The target is a NIPSNAP domain-containing protein, and the binder is an 82-residue helical minibinder.

Target sequence: MAFYELRQYKILPGQMDRWVTYMEKTIIPFQVSKGMVITGSFRHESDNSVYIWTRRFENEAQCKELYAEVYESDTWKNDIAPSILEMMDRSAIQVTRIVPTEKSVTQ

Starting binder: MTLEEYQAKSEEIIRAVKAGEIPDPKEAMALFMAVSEEAYNTIDPSDMDQFFKDQGNYQKRLYAEYKKYKAEHGLPDYDDKV

The two are predicted to dock like this:
């Protein structure tokens, strides 16, 4: 059954513009290249430390496969991940698993 | 605040975590975020490049203490997947 991850991050002071650029130019394109579906990318309207984005998975098996394709890759480990701690507090990551309701535009 | 004051406050938070004086490392991360916010808004523009380098390095050091805390308390390590 399809589900979404709603992911909420805390971005270090002064780092939000850099973080959004990194998400849009590097992280999202890489994850999409492995087959992930990114359904939203947002910054909080008034709190410049809060970034929110959403990903869709067809089922648990696909999710596990795509996680391995992305996070176990040499590209992720060596080229993408090392700079993340310069911009984002990984200890404050929140991930909420959600499913669409009948009238949701996104299914 | 000055760059020197930011550096001193950040090092003090890290020292306090390593000494066990801040019992919850997530609280230390929150204190660091507050100090970094004040510094970002008040530090002389000529020091801003060094501020960002120091900020990133302190974050890495604080996160390392949080990972140790999770391992020592048998807490799951779910936050490595960005």
């Amino acid at each position: 059954m399809a589900f979404y991850e709603l992911r909420q991050y805390k971005i270090l002071p002064g780092q939000m513009d850099r973080w959004v650029t990194y998400m849009e130019k590097t992280i999202i394109p890489f994850q999409v290249s492995k087959g992930m579906v990114i359904t939203g990318s947002f910054r909080h309207e008034s709190d410049n430390s809060v970034y929110i984005w959403t990903r869709r998975f067809e089922n648990e098996a696909q999710c596990k496969e795509l996680y391995a394709e992305v996070y176990e890759s040499d590209t992720w480990k060596n080229d993408i991940a090392p700079s993340i701690l310069e911009m984002m507090d990984r200890s404050a990551i929140q991930v909420t698993r959600i499913v669409p309701t009948e009238k949701s535009v996104t299914q | 605040m000055t760059l020197e004051e930011y550096q001193a406050k950040s090092e003090e938070i890290i020292r306090a975590v390593k000494a066990g004086e801040i019992p919850d490392p997530k609280e230390a991360m929150a204190l660091f975020m507050a100090v970094s916010e004040e510094a970002y808004n008040t530090i002389d523009p000529s020091d801003m490049d060094q501020f960002f380098k120091d900020q990133g390095n302190y974050q890495k050091r604080l996160y390392a203490e949080y990972k140790k805390y999770k391992a020592e308390h048998g807490l799951p390590d779910y936050d490595d997947k960005v």

The site includes the target loop carrying Leu12, Pro13 and Gly14, the helix carrying Leu85 and Glu86, and the loop from Met88 to Ser91. Binder helices 2 and 3 lie across this surface, while the binder's tail runs past target Arg90 to a largely aromatic cluster around Tyr9, Trp19 and Trp76. All structures and outcomes here are computed, and none comes from an assay.

## Round 1: Q55N

Binder Gln55, on helix 3, rests against target Leu12 and hydrogen-bonds to Gln15 and the Pro13 backbone. What happens to predicted binding with Q55N is that it drops steeply.

The variant cannot be placed reliably on the target. Asparagine keeps the amide but is one carbon shorter, so it probably falls short of those partners. Gln55 stays.

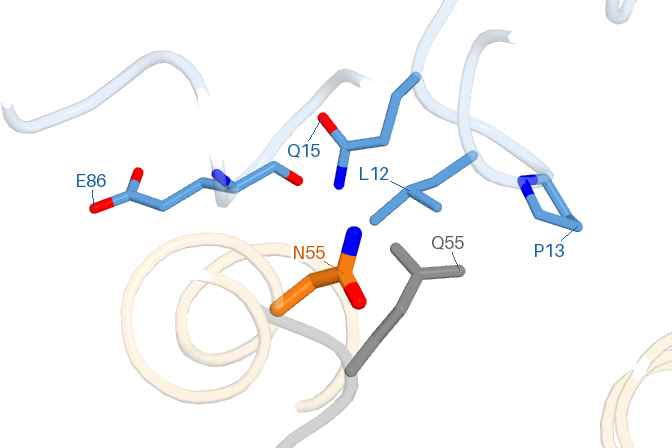
Q55N overlaid on the earlier pose, with the old side chain in gray, the new one in orange, and target Leu12, Pro13, Gln15 and Glu86 in blue. Here and below, any dashes link polar atoms that lie close in one sampled model; some don't hold up in repeat predictions, and the text doesn't count them.

## Round 2: S36W

Binder Ser36, on helix 2, sits against target Pro13. The model suggests that S36W leaves affinity for the target far lower than before.

No dependable binding arrangement emerges. An indole is likely too bulky for a spot where the helix passes so close to the target loop, and the swap is dropped.

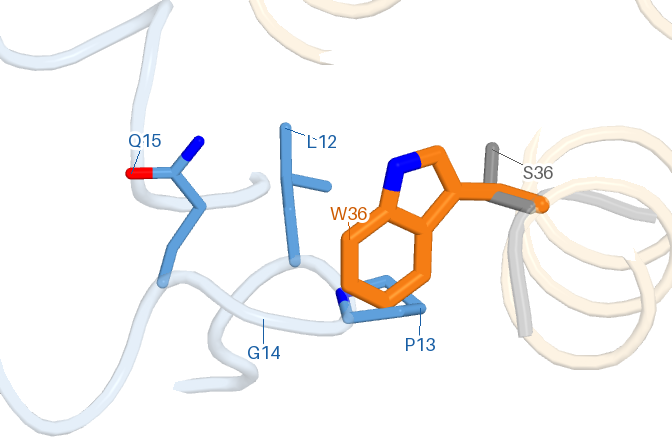
S36W overlaid on the earlier pose, with target Leu12 through Gln15.

## Round 3: F51D

Binder Phe51, on helix 3, only grazes target Pro13. For variant F51D, predicted affinity is much lower than the working design's.

The binder's position becomes uncertain, which the loss of so faint a contact does not explain. The ring may instead support the binder's own helix packing, where a charge would be costly. Phe51 is kept.

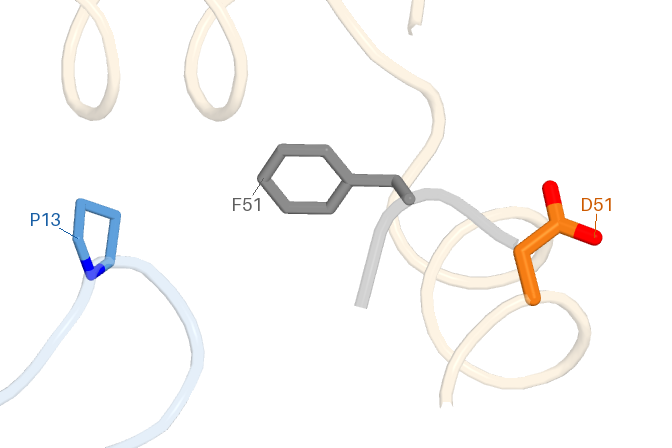
F51D overlaid on the earlier pose, with target Pro13.

## Round 4: Y63N

Binder Tyr63, on helix 3, lies against target Leu85, Arg90 and Ser91. With Y63N, modelled binding goes down by a wide margin.

The binder shifts, and its Asn63 merely brushes target Asp17. A small amide presumably cannot replace a broad ring that spans the target's helix and the loop after it. The working design is unchanged.

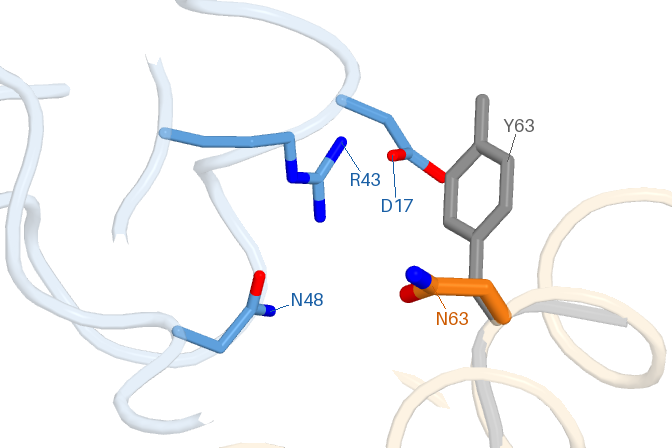
Y63N with the old binder overlaid on the new pose, showing target Asp17, Arg43 and Asn48.

## Round 5: Y63R

The same binder tyrosine, with its contacts to target Leu85, Arg90 and Ser91, now becomes arginine. The model suggests that Y63R leaves affinity greatly reduced.

The complex has no well-defined arrangement. Positive charge near target Arg90 may hurt, but the asparagine result points to a shared cause, the loss of the ring. Tyr63 stays.

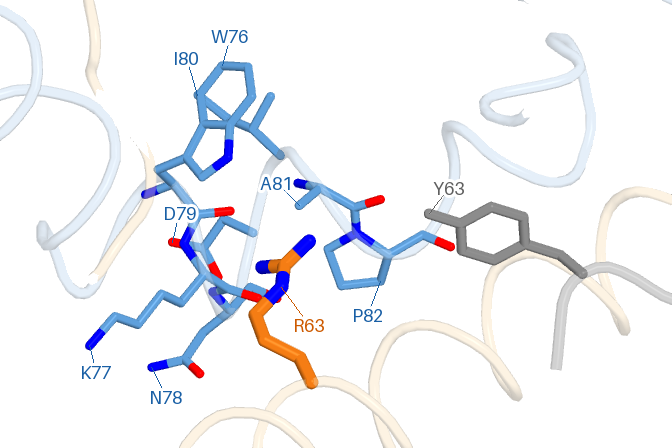
Y63R overlaid on the earlier pose, with target Trp76 through Pro82.

## Round 6: Y66P

Binder Tyr66, about a turn further along helix 3, contacts target Ser91. Variant Y66P has far lower predicted affinity than the working design.

Its placement on the target is unreliable. Proline lacks the backbone NH that a helix uses for hydrogen bonding, so it probably distorts helix 3 as well as removing the ring. The swap is set aside.

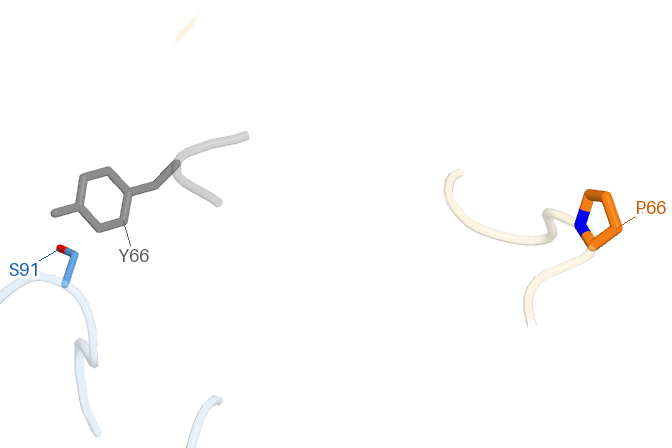
Y66P overlaid on the earlier pose, with target Ser91.

## Round 7: Y40R

Binder Tyr40, on helix 2, covers target Pro13 and Gly14. What happens to computed binding with Y40R is that it falls sharply.

There is no trustworthy pose from which to read new contacts. Proline and glycine offer a surface well suited to a flat ring, and a flexible, charged chain likely covers it poorly. Tyr40 remains.

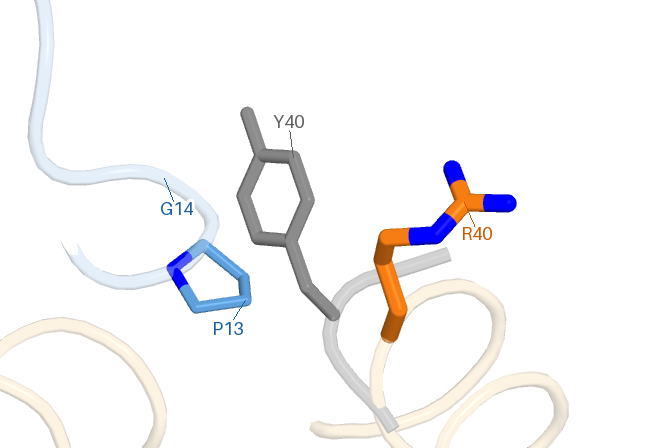
Y40R overlaid on the earlier pose, with target Pro13 and Gly14.

## Round 8: F52D

Binder Phe52, on helix 3, leans on target Gly14. The model suggests that F52D leaves affinity higher than before.

Asp52 makes only glancing contact with target Gln15. Elsewhere, binder Lys60 gains packing against target Glu86, and binder Met33 loses its contact with target Pro13. The helices may settle a little differently, but the contacts do not clearly explain the gain. F52D enters the working design.

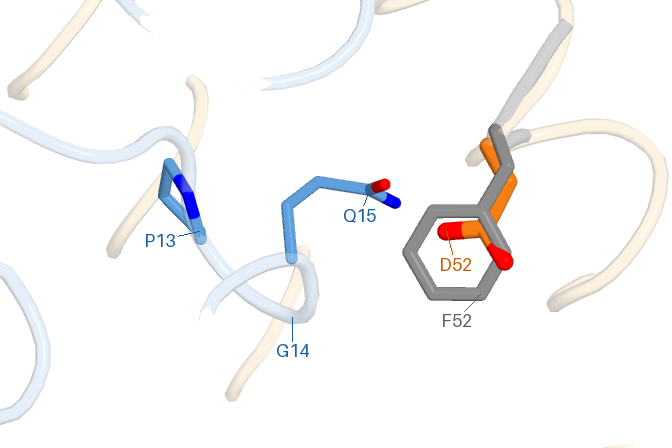
F52D with target Pro13, Gly14 and Gln15.

## Round 9: Q59M

Binder Gln59, on helix 3, touches target Leu12 and Leu85 and hydrogen-bonds to the Met88 backbone. For variant Q59M, predicted affinity is higher than the working design's.

Met59 gives up the hydrogen bond, keeps both leucines and adds target Asp89, which binder Met33 now also reaches. A flexible, nonpolar chain plausibly suits the two leucines better than an amide does. Q59M is carried forward alongside F52D.

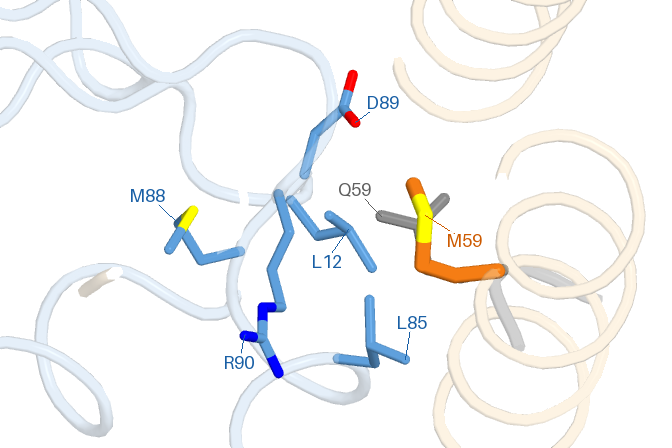
Q59M with target Leu12, Leu85, Met88, Asp89 and Arg90.

## Round 10: M29Y, G56K, D80Y

Binder Met29, on helix 2, contacts target Asp89 and Ser91. Binder Gly56, on helix 3, skims target Leu85 and Glu86, and Asp80 in the tail has a backbone hydrogen bond to target Arg90. With M29Y, G56K and D80Y together, modelled binding goes down heavily.

Tyr29 keeps the same partners. Lys56 meets target Glu86 but sits near the like charge of target Arg18, while Tyr80 leaves Arg90 for target Trp76 and Ala81. Binder Asp52 gains a hydrogen bond to target Gln15, but binder Met33, Met59 and Val82 lose target Asp89, Leu85 and Arg90, respectively. Charge repulsion and a displaced tail are both plausible causes, and this variant cannot separate them. None of the swaps is kept.

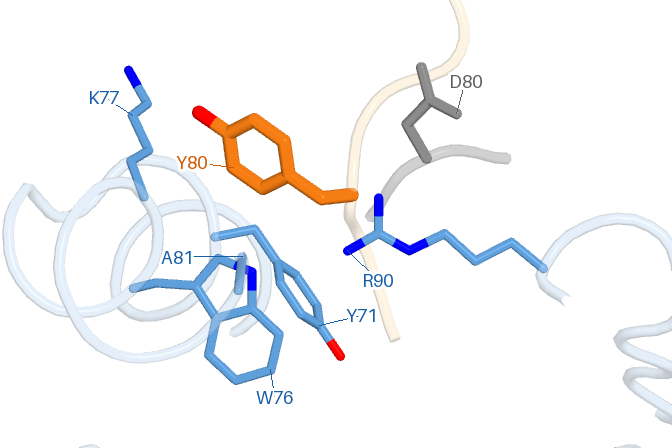
D80Y with the old binder overlaid on the new pose, showing target Tyr71, Trp76, Lys77, Ala81 and Arg90.

## Round 11: Y40S, Y66S, D79Y

Binder Tyr40 covers target Pro13 and Gly14, binder Tyr66 meets target Ser91, and the tail's Asp79 lightly touches target Arg90 and Ile93. The model suggests that Y40S, Y66S and D79Y leave affinity far below where it was.

No convincing complex forms. Trading two rings for serines probably strips away packing surface, in line with rounds 6 and 7, though no single swap can be blamed. All three are dropped.

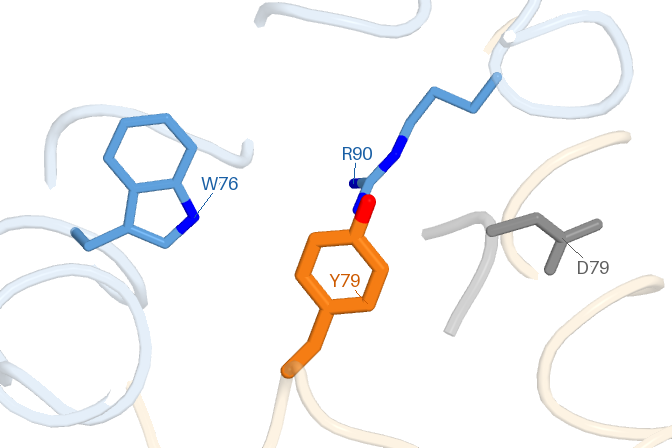
D79Y overlaid on the earlier pose, with target Trp76 and Arg90.

## Round 12: M29V, S36V, K81Q

Binder Met29 contacts target Asp89 and Ser91, and binder Ser36 meets target Pro13. The tail's Lys81 lies against target Tyr67 and Tyr71, with a backbone hydrogen bond to Arg7. The variant carrying M29V, S36V and K81Q has lower predicted affinity than the working design.

Val36 and Gln81 preserve the old contacts, while Val29 only just reaches its partners. Binder Met33 loses target Asp89, and binder Val82 loses a contact with target Arg90. Looser packing, or valine's modest tendency to form helices, may contribute. The working design stays as it is.

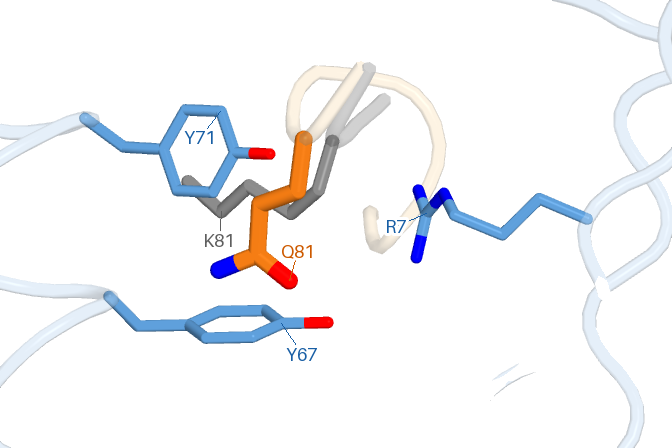
K81Q with target Arg7, Tyr67 and Tyr71.

## Round 13: Q55W, M59Y, V82F

Binder Gln55 touches target Leu12 and hydrogen-bonds to the Pro13 backbone, while binder Met59 meets target Leu12, Leu85 and Asp89. The binder's terminal Val82 nestles among target Tyr9, Trp19, Trp76, Ile84, Met88 and Arg90, with backbone hydrogen bonds to Gln31 and Tyr71. What happens to predicted binding with Q55W, M59Y and V82F is that it plunges.

The binder no longer has a clear seat on the target. Each swap puts a larger, aromatic side chain into an already occupied space, so crowding is likely, although where it matters most is unresolved. None is retained.

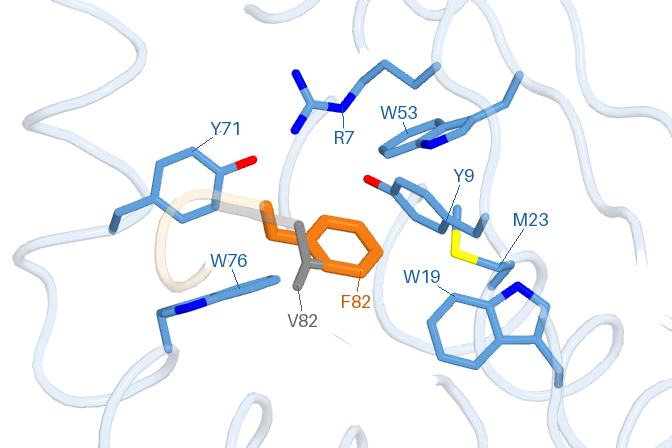
V82F with target Arg7, Tyr9, Trp19, Met23, Trp53, Tyr71 and Trp76.

## Round 14: M29I, I43V, D52F

Binder Met29 contacts target Asp89 and Ser91, Ile43 sits in a binder loop with no lasting target contact, and binder Asp52 grazes target Gln15. The model suggests that M29I, I43V and D52F leave affinity higher than before.

Ile29 touches its partners only lightly, and Val43 still has no consistent partner. The restored Phe52 lies against target Gly14 and Gln15, and binder Asp79 regains a backbone hydrogen bond to target Arg90. These contacts may help, but removing the same ring was favorable in round 8, so its value may depend on context, or the other swaps may supply the gain. All three join Q59M in the working design.

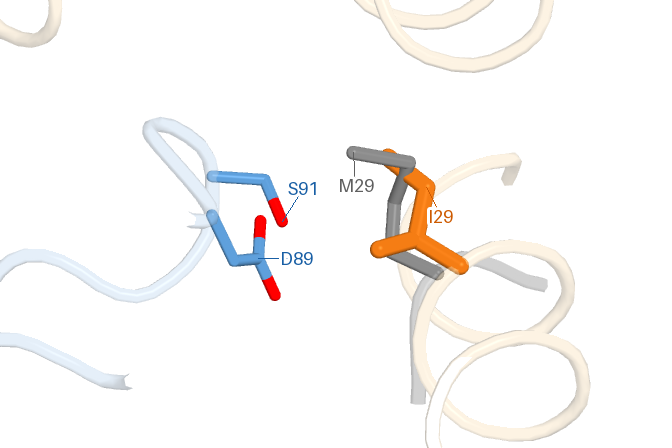
M29I with target Asp89 and Ser91.

## Round 15: D79T

Binder Asp79 rests against target Arg90 and makes a backbone hydrogen bond to it. For variant D79T, predicted affinity is about the same as the working design's.

Thr79 keeps both interactions, which suggests that neither needs a negative side chain. With no clear gain, Asp79 stays.

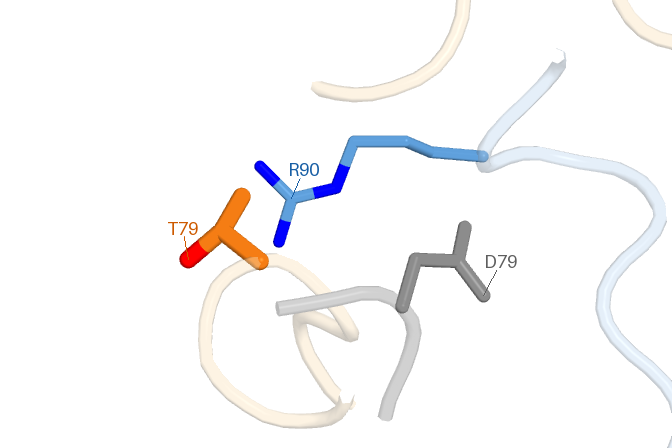
D79T with the old binder overlaid on the new pose, showing target Arg90.

## Round 16: F52R, Q55H, K60Y

On helix 3, binder Phe52 covers target Gly14 and Gln15, binder Gln55 touches target Leu12 and bonds to the Pro13 backbone, and binder Lys60 lies along target Leu85 while forming a salt bridge with Glu86. With F52R, Q55H and K60Y, computed binding goes down a long way.

Arg52 finds no stable partner, His55 touches target Leu12 and Pro13 without the hydrogen bond, and Tyr60 only brushes target Leu85. Losing the hydrogen bond, the salt bridge and the ring's packing together probably accounts for the fall, in unknown shares. The swaps are discarded.

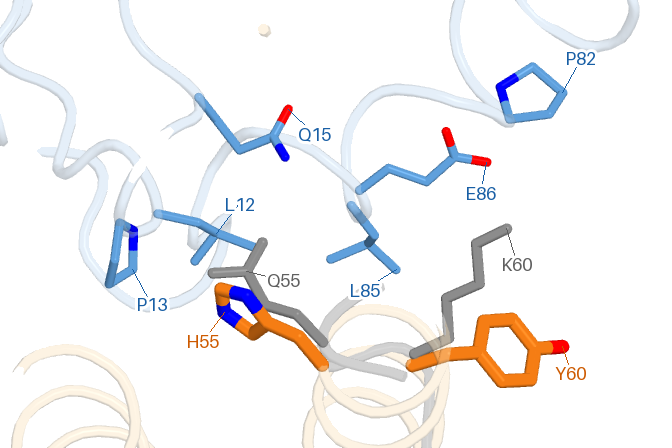
Q55H and K60Y with target Leu12, Pro13, Gln15, Pro82, Leu85 and Glu86.

## The design and its interface

The best design overall is the one from round 14, which differs from the start by M29I, I43V and Q59M. Its predicted binding is far better than the start's, and its interface is modelled with confidence.

Final binder: MTLEEYQAKSEEIIRAVKAGEIPDPKEAIALFMAVSEEAYNTVDPSDMDQFFKDQGNYMKRLYAEYKKYKAEHGLPDYDDKV

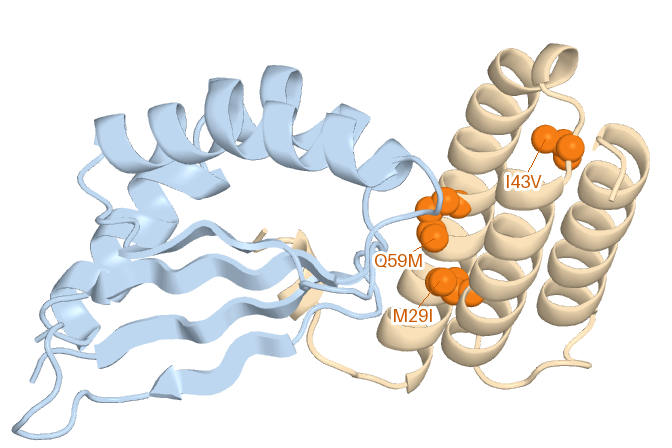
The whole final complex, with the target in pale blue, the binder in pale orange and the side chains that differ from the start as orange spheres.

The predictions favor a binder that covers the target's Leu12 to Gly14 loop closely, with a small residue at binder position 36, a tyrosine ring at 40 and a glutamine at 55 long enough to reach the Pro13 backbone. Across target Leu85 to Ser91, they favor nonpolar methionine at binder position 59, lysine at 60 to pair with target Glu86, and tyrosines at 63 and 66. Binder Phe51 appears to matter despite making little contact.

In the favored tail, binder Asp80 pairs with target Arg90 and a compact Val82 sits in the aromatic cluster, though these two, like Lys60, are changed only alongside other swaps. There is some latitude at binder position 79, which accepts threonine, and at 52, where aspartate and phenylalanine each appear in an improved design. The predictions argue against adding bulk at close contacts, putting proline in helix 3, shortening Gln55, or replacing the rings at 40, 51 and 63 with small polar or charged side chains.